# Mutational analysis of a minibinder against a Legionella AIG2-like protein

The binder covered a largely loop-built surface, mixing charged and aromatic side chains, on a Legionella gamma-glutamylcyclotransferase AIG2-like domain-containing protein. All structures and all shifts in binding were computed, and none was checked by experiment.

Target sequence: MTLKYRNAFLLLFALSLPVYAKGNPEAQTCRPPADIKLSQFIIGYGSLMKEESKREDSANVGDNIPIYVTGFERGWIEHSTDPRFGTTYLGVKAKPDVTMNAVYFKLKVSADLFNYDKRENTYCRVNVPKEKIQSLTKDPLPEGQYWIYTTLADNALPSTQYPLVQSYVDIFLSGCFELEKKYKLHDFAKGCVKTTGNWSGSWVNDRVHPRTAVDDVPYVAEVDSLISDTLPQYYNSIKIE

Starting 64-residue binder: EDELEKELDEAFEEFQRLKRLKSEAFAAGDFEKFFEVLKKADKAFKEYRRVLKKTGYDLFSRGV

The two are predicted to dock like this:
């Protein structure tokens, strides 16, 4: 009776050790190793959609290339850290068979991926297989590793303390219009709205004193028209501050 | 540090005070006051952002 259980225990022990040592899923899945000999690409889906906003924090990057990515759901799910002008930002969660429009861009210095990890310290970095990515240009996806920063914490939804702010919405949607015009895409900016969840009546227009600091935001009239057309249930209740 | 945090709090409270006064002047139809307070609010907002930049708090743009 005892010998049979001892052998089963040893096999379970041996099988579990390598998986357990690597298998802290939150620690490992948030900062998986990267092969820096390969090209490194970041998938952007929020403020990174706008070239000026992207380059404010990242000098050594390539241009935004428009894509569809499958396996992630974009939403207003991330609160700011400082409550003195609390803001809800965009984030994504893994969700099978969900497709959103986005961009990728190259890190011109592959080791800068680790600097991106520092600036995105509240996010979980996830590898995205190329078969989940569809380029919206004629060029094939370059070889290399593609990364997306996902929201790990529970969804933090828009509220009175942490509203949607027009200055951030402007950055996001003007970035979508930039891509639509540059690559002559059909309804790419509309797709940015339609593939984004958790829109809310907790929404302030902060354009006079913008909480997010980007100096050049074109397409403001187009952004207003798009919100009015696609989100009429919220448009007339946006609180001007 | 604590001194910088106090500076940020003071700048934030001054901007919030002026924003409230702006809204009150508009509601009262006192548009001369409204524009004068708006000019002060603009200055106070720039001061708040200057101090905020020193703290590093709001430089996290959620660049995703």

Binder helices 1 and 2 lay against target R84, F85 and the H209 loop, while the binder's C-terminal loop reached toward target Y45, Y89 and Y123. Each candidate was built from, and compared with, the best design so far, termed the incumbent.

## 1. F15L

Leucine replaced F15, which rested against target F85 and H209 from helix 1. Predicted binding was about unchanged, and the starting design remained the incumbent. L15 kept F85 but lost H209, suggesting that the latter contact was dispensable here.

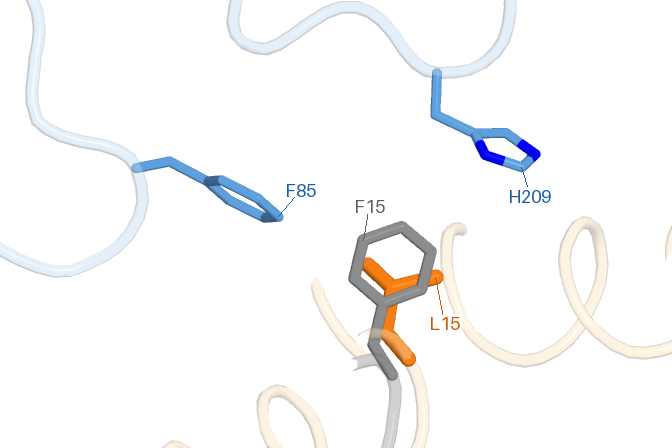
F15L beside target F85 and H209, with the old side chain gray, the new one orange and target residues blue. Each close-up shows one of several predicted models, with close polar atoms joined by dashes; the description keeps to bonds found in a majority of the models.

## 2. A41G+F45N

In helix 2, A41 grazed target H209, and F45 lay against H209 and P210. The calculation disfavored the double mutation, which was dropped. N45 still met H209 and hydrogen-bonded to the P210 backbone. Either lost aromatic surface or a glycine-loosened helix could have been responsible.

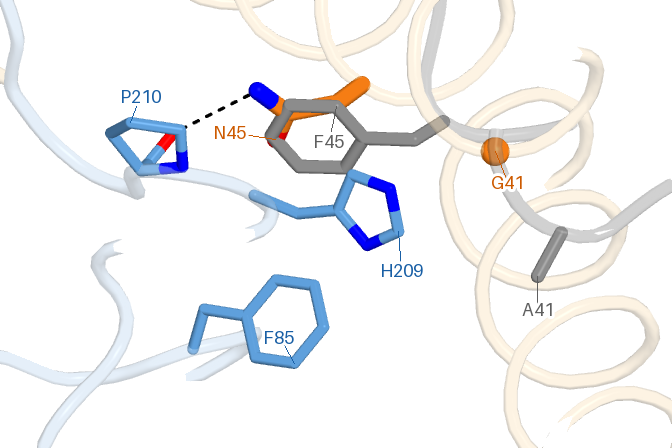
A41G+F45N with target F85, H209 and P210.

## 3. F15I

This candidate put isoleucine where F15 met target F85 and H209. It performed on a par with the incumbent in silico and was not adopted. Like leucine, I15 retained only F85, so an aliphatic side chain appeared sufficient.

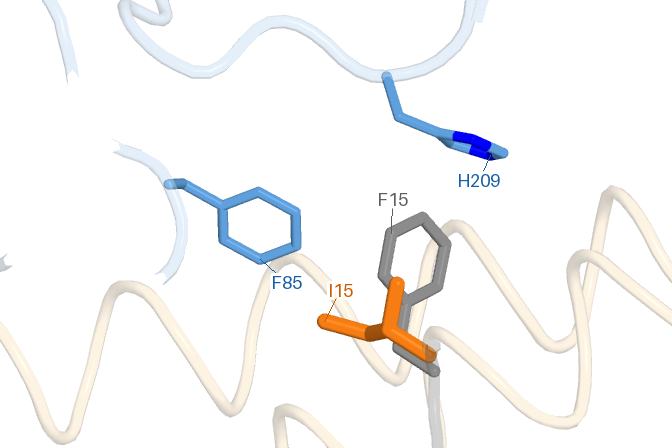
F15I with target F85 and H209.

## 4. D9F

D9 of helix 1, salt-bridged to target R84, became phenylalanine. The candidate was predicted to bind more weakly and was rejected. It could not be placed reliably on the target, but removing a countercharge for R84 was a plausible cause.

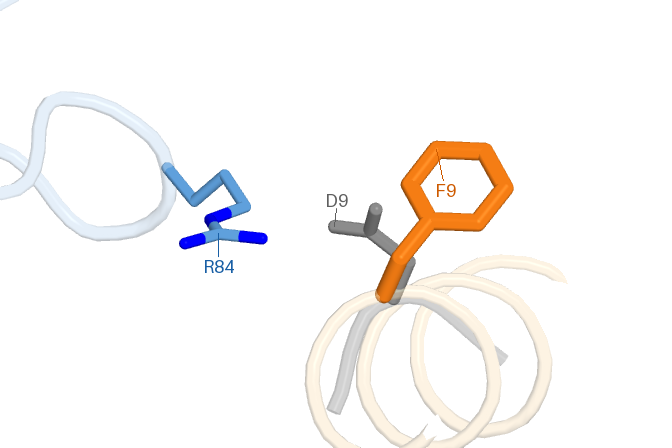
D9F with target R84.

## 5. F12N+F45R

Polar residues replaced F12 (helix 1), which contacted target R84 and F85, and F45 (helix 2), which contacted target H209 and P210. The pair was strongly disfavored by the calculation and discarded. No dependable binding mode emerged. Stripping nonpolar surface from both helices probably hurt, although neither mutation was tested alone.

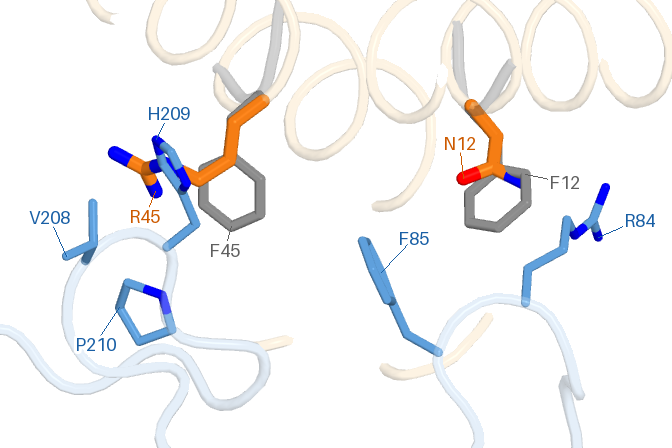
F12N+F45R laid onto the incumbent's pose, with target R84, F85, V208, H209 and P210.

## 6. Y48W

Binder Y48, resting on target F85 from helix 2, was enlarged to tryptophan. Expected affinity hardly moved, and tyrosine stayed. W48 and binder L52 contacted F85 while binder F12 and F15 lost it, apparently trading one packing arrangement for another.

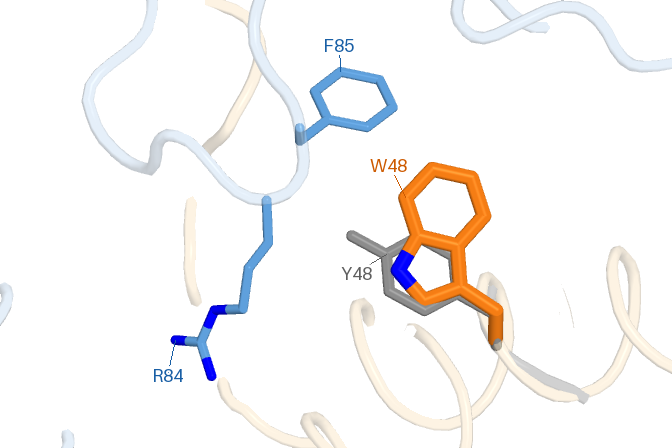
Y48W with target R84 and F85, the old binder laid onto the new pose.

## 7. V64F

Phenylalanine replaced the terminal V64, which touched target Y45 and Y123 and formed backbone hydrogen bonds with Y45 and G46. The calculation showed no clear preference, so the incumbent stood. F64 kept those contacts and also reached target I42, L48, Y116, E120 and Y149. The contacts did not explain why this brought no gain.

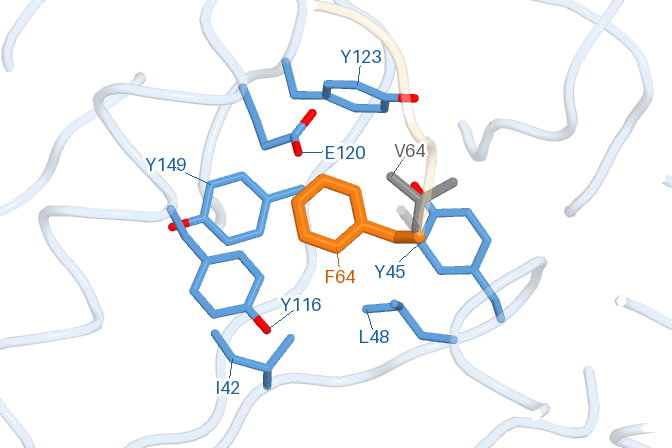
V64F among target I42, Y45, L48, Y116, E120, Y123 and Y149.

## 8. D42H+R62L

Binder D42 (helix 2) hydrogen-bonded to target H209; R62 (loop) hydrogen-bonded to target S47 and T81 and leaned on Y89. The double mutant underperformed in silico and was set aside. H42 only brushed H209, and L62 only brushed target S47 and R119. Lost polar contacts at either site could have accounted for the decline.

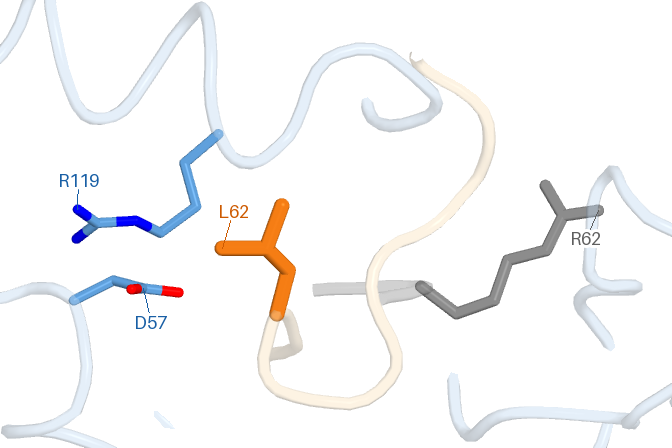
R62L with target D57 and R119, the old binder laid onto the new pose.

## 9. L8F+R49A

These mutations enlarged L8 (helix 1), which lay along target R84, and truncated R49 (helix 2), which hydrogen-bonded to the target R211 backbone. Together they were expected to reduce affinity sharply, and neither was kept. The modelled placement was uncertain, leaving crowding near R84 and the lost hydrogen bond as possible causes.

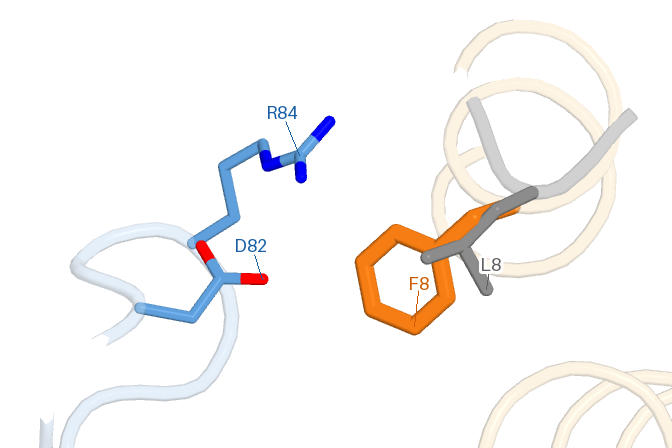
L8F with target D82 and R84.

## 10. D42E

Binder D42, the hydrogen-bond partner of target H209, was lengthened by a methylene. Weaker binding was predicted, and aspartate was retained. The model gave no trustworthy pose. Because charge was conserved, side-chain length or geometry probably mattered.

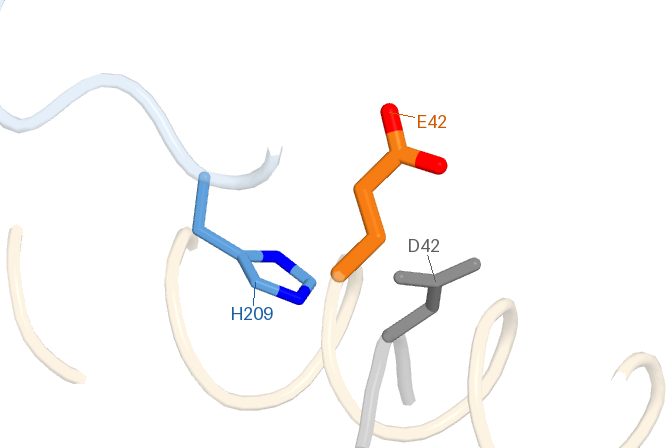
D42E with target H209.

## 11. K19R+Y57R

Arginines replaced K19 (helix 1), salt-bridged to target E241, and Y57 (loop), which rested on target D82. This candidate was predicted to bind more tightly and became the incumbent. R19 kept its bridge and also packed against E241, while R57 formed a salt bridge with D82. Binder K22 gained a hydrogen bond to the E241 backbone, and binder L59 met target R211. Better pairing with the acids may have outweighed repulsion from nearby target R211 and R84, but neither mutation could be credited alone.

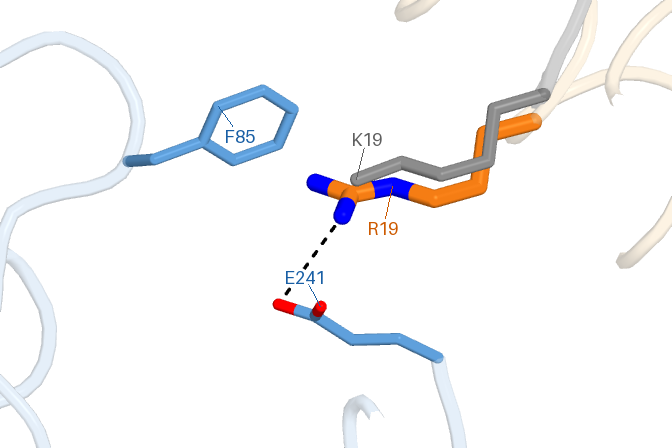
K19R with target F85 and E241.

## 12. A41H

Histidine replaced A41 of helix 2, which lightly touched target H209. The candidate underperformed badly in silico and was rejected. No reliable complex was obtained; a bulky ring may not have fitted so close to H209.

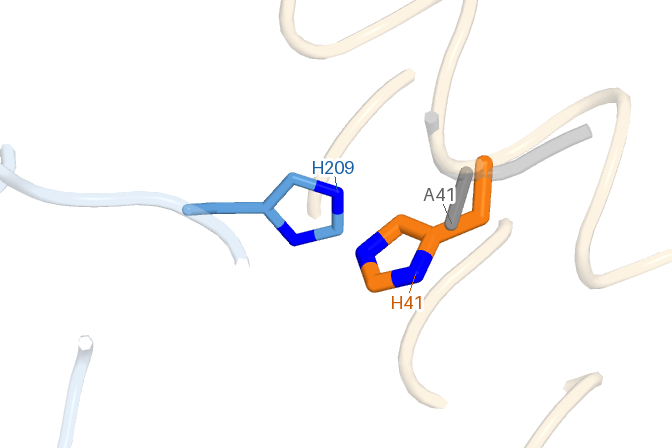
A41H with target H209.

## 13. V64I

Binder V64, then contacting target Y45, G46, S47 and Y123, became isoleucine. Predicted affinity stayed level, and valine was kept. I64 preserved those contacts and added target L90. As with phenylalanine, extra packing seemed to matter little, perhaps because the backbone hydrogen bonds did the anchoring.

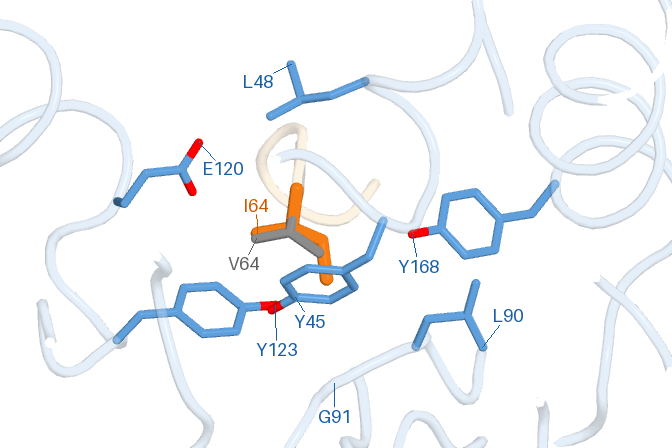
V64I among target Y45, L48, L90, G91, E120, Y123 and Y168.

## 14. S23N

Asparagine replaced S23, a helix 1 residue with no persistent target contact. The calculation favored this mutation, and it was carried forward. N23 merely skimmed target I240 and E241, so the contacts offered no clear explanation.

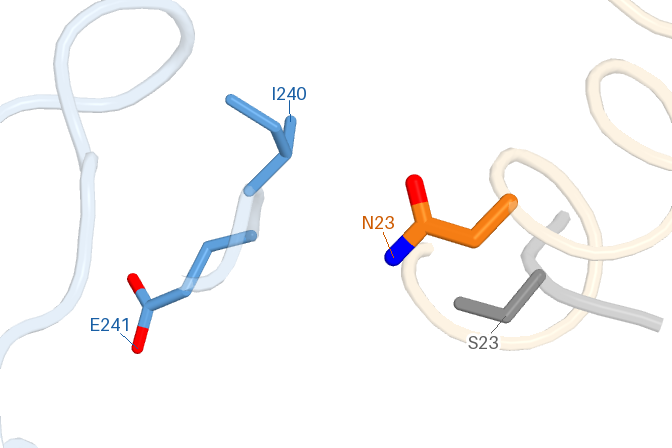
S23N with target I240 and E241.

## 15. F45I+G63S

Binder F45 (helix 2) packed against target F85, H209 and P210, and the backbone of G63 (loop) hydrogen-bonded to target R119. Mutating both left computed binding much the same, and the incumbent held. I45 lost P210, and S63 made only glancing contacts, including with R119, while binder Y48 gained hydrogen bonds to target D82 and R84. Losses and gains may have cancelled.

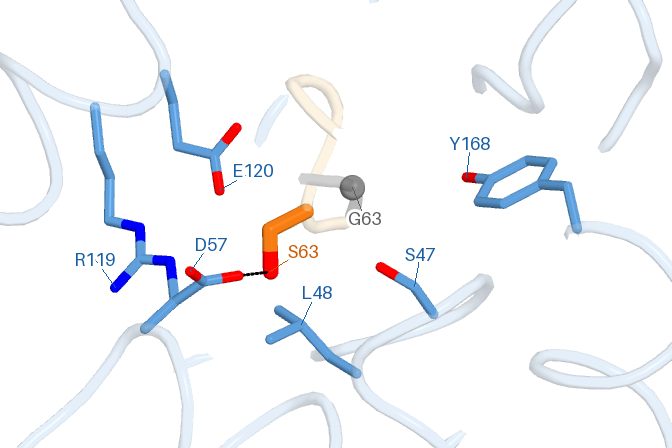
G63S among target S47, L48, D57, R119, E120 and Y168.

## 16. G63R

Binder G63, with its backbone bond to target R119, was changed to arginine. The mutation was expected to enhance affinity and entered the incumbent. R63 kept that bond, lay along R119 and formed salt bridges with target E56 and D57. Reaching these acids, which neither glycine nor serine did, probably outweighed the like charge of R119. Binder Y48 also engaged target R84, and binder F60 met target S47.

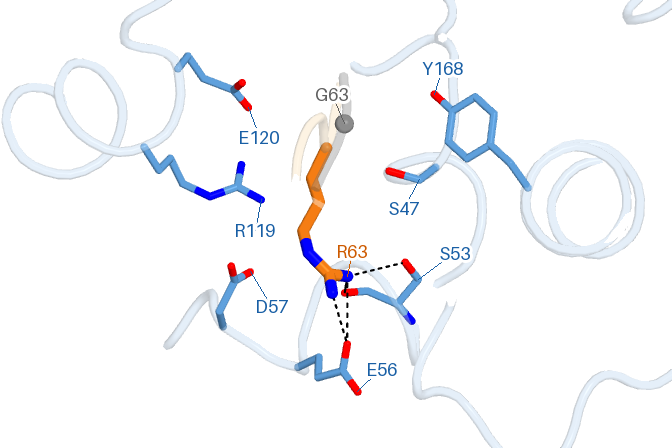
G63R among target S47, S53, E56, D57, R119, E120 and Y168.

## 17. L38K

Lysine replaced L38 of helix 2, which lay at the fringe of target V208 and H209. The candidate was predicted to bind far more weakly and was discarded. K38 grazed only V208; elsewhere, binder Y48 lost target R84 and binder L59 lost target F85. The local contacts did not explain so large a drop, though a charge here may have disturbed the seating of the helix.

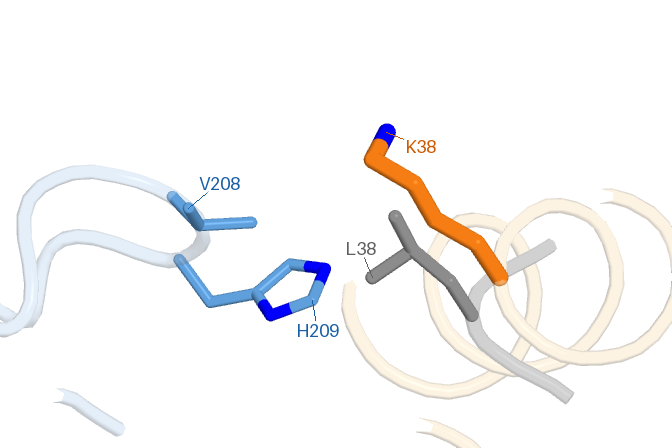
L38K with target V208 and H209.

## Final design and interface preferences

The best design was candidate 16, carrying K19R+S23N+Y57R+G63R. It far outperformed the starting binder in silico, and its interface was modelled with confidence.

Final sequence: EDELEKELDEAFEEFQRLRRLKNEAFAAGDFEKFFEVLKKADKAFKEYRRVLKKTGRDLFSRRV

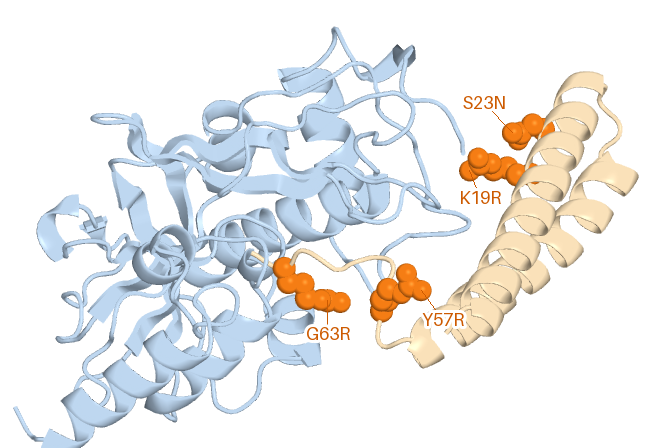
The final complex, with the target pale blue, the binder pale orange and the side chains that differ from the start as orange spheres.

The predictions favored a hydrophobic center, with binder F12, F15, F45, Y48 and L59 around target F85 and the H209 loop. Aliphatic residues were tolerated at position 15, tryptophan at 48 and, alongside G63S, isoleucine at 45. Target R84 was matched by acidic binder E5 and D9 with L8 beside them, and target H209 by the short acid D42.

Around this center, the calculations favored arginines facing target acids: binder R19 with E241, R57 with D82, R62 with E78, and R63 with E56 and D57. Asparagine was preferred to serine at binder position 23. Binder R49 hydrogen-bonded to the target backbone at P210 and R211, and binder residues 59 to 62 gathered around target Y89. Position 64 bonded through its backbone and gained nothing from side chains larger than valine.

The predictions argued against phenylalanine at binder position 9, lysine at 38, histidine at 41 and a longer acid at 42, even though residues 38 and 41 scarcely touched the target. Making positions 12 or 45 polar, enlarging L8, and removing R49 or R62 were also disfavored, but that evidence came only from paired mutations.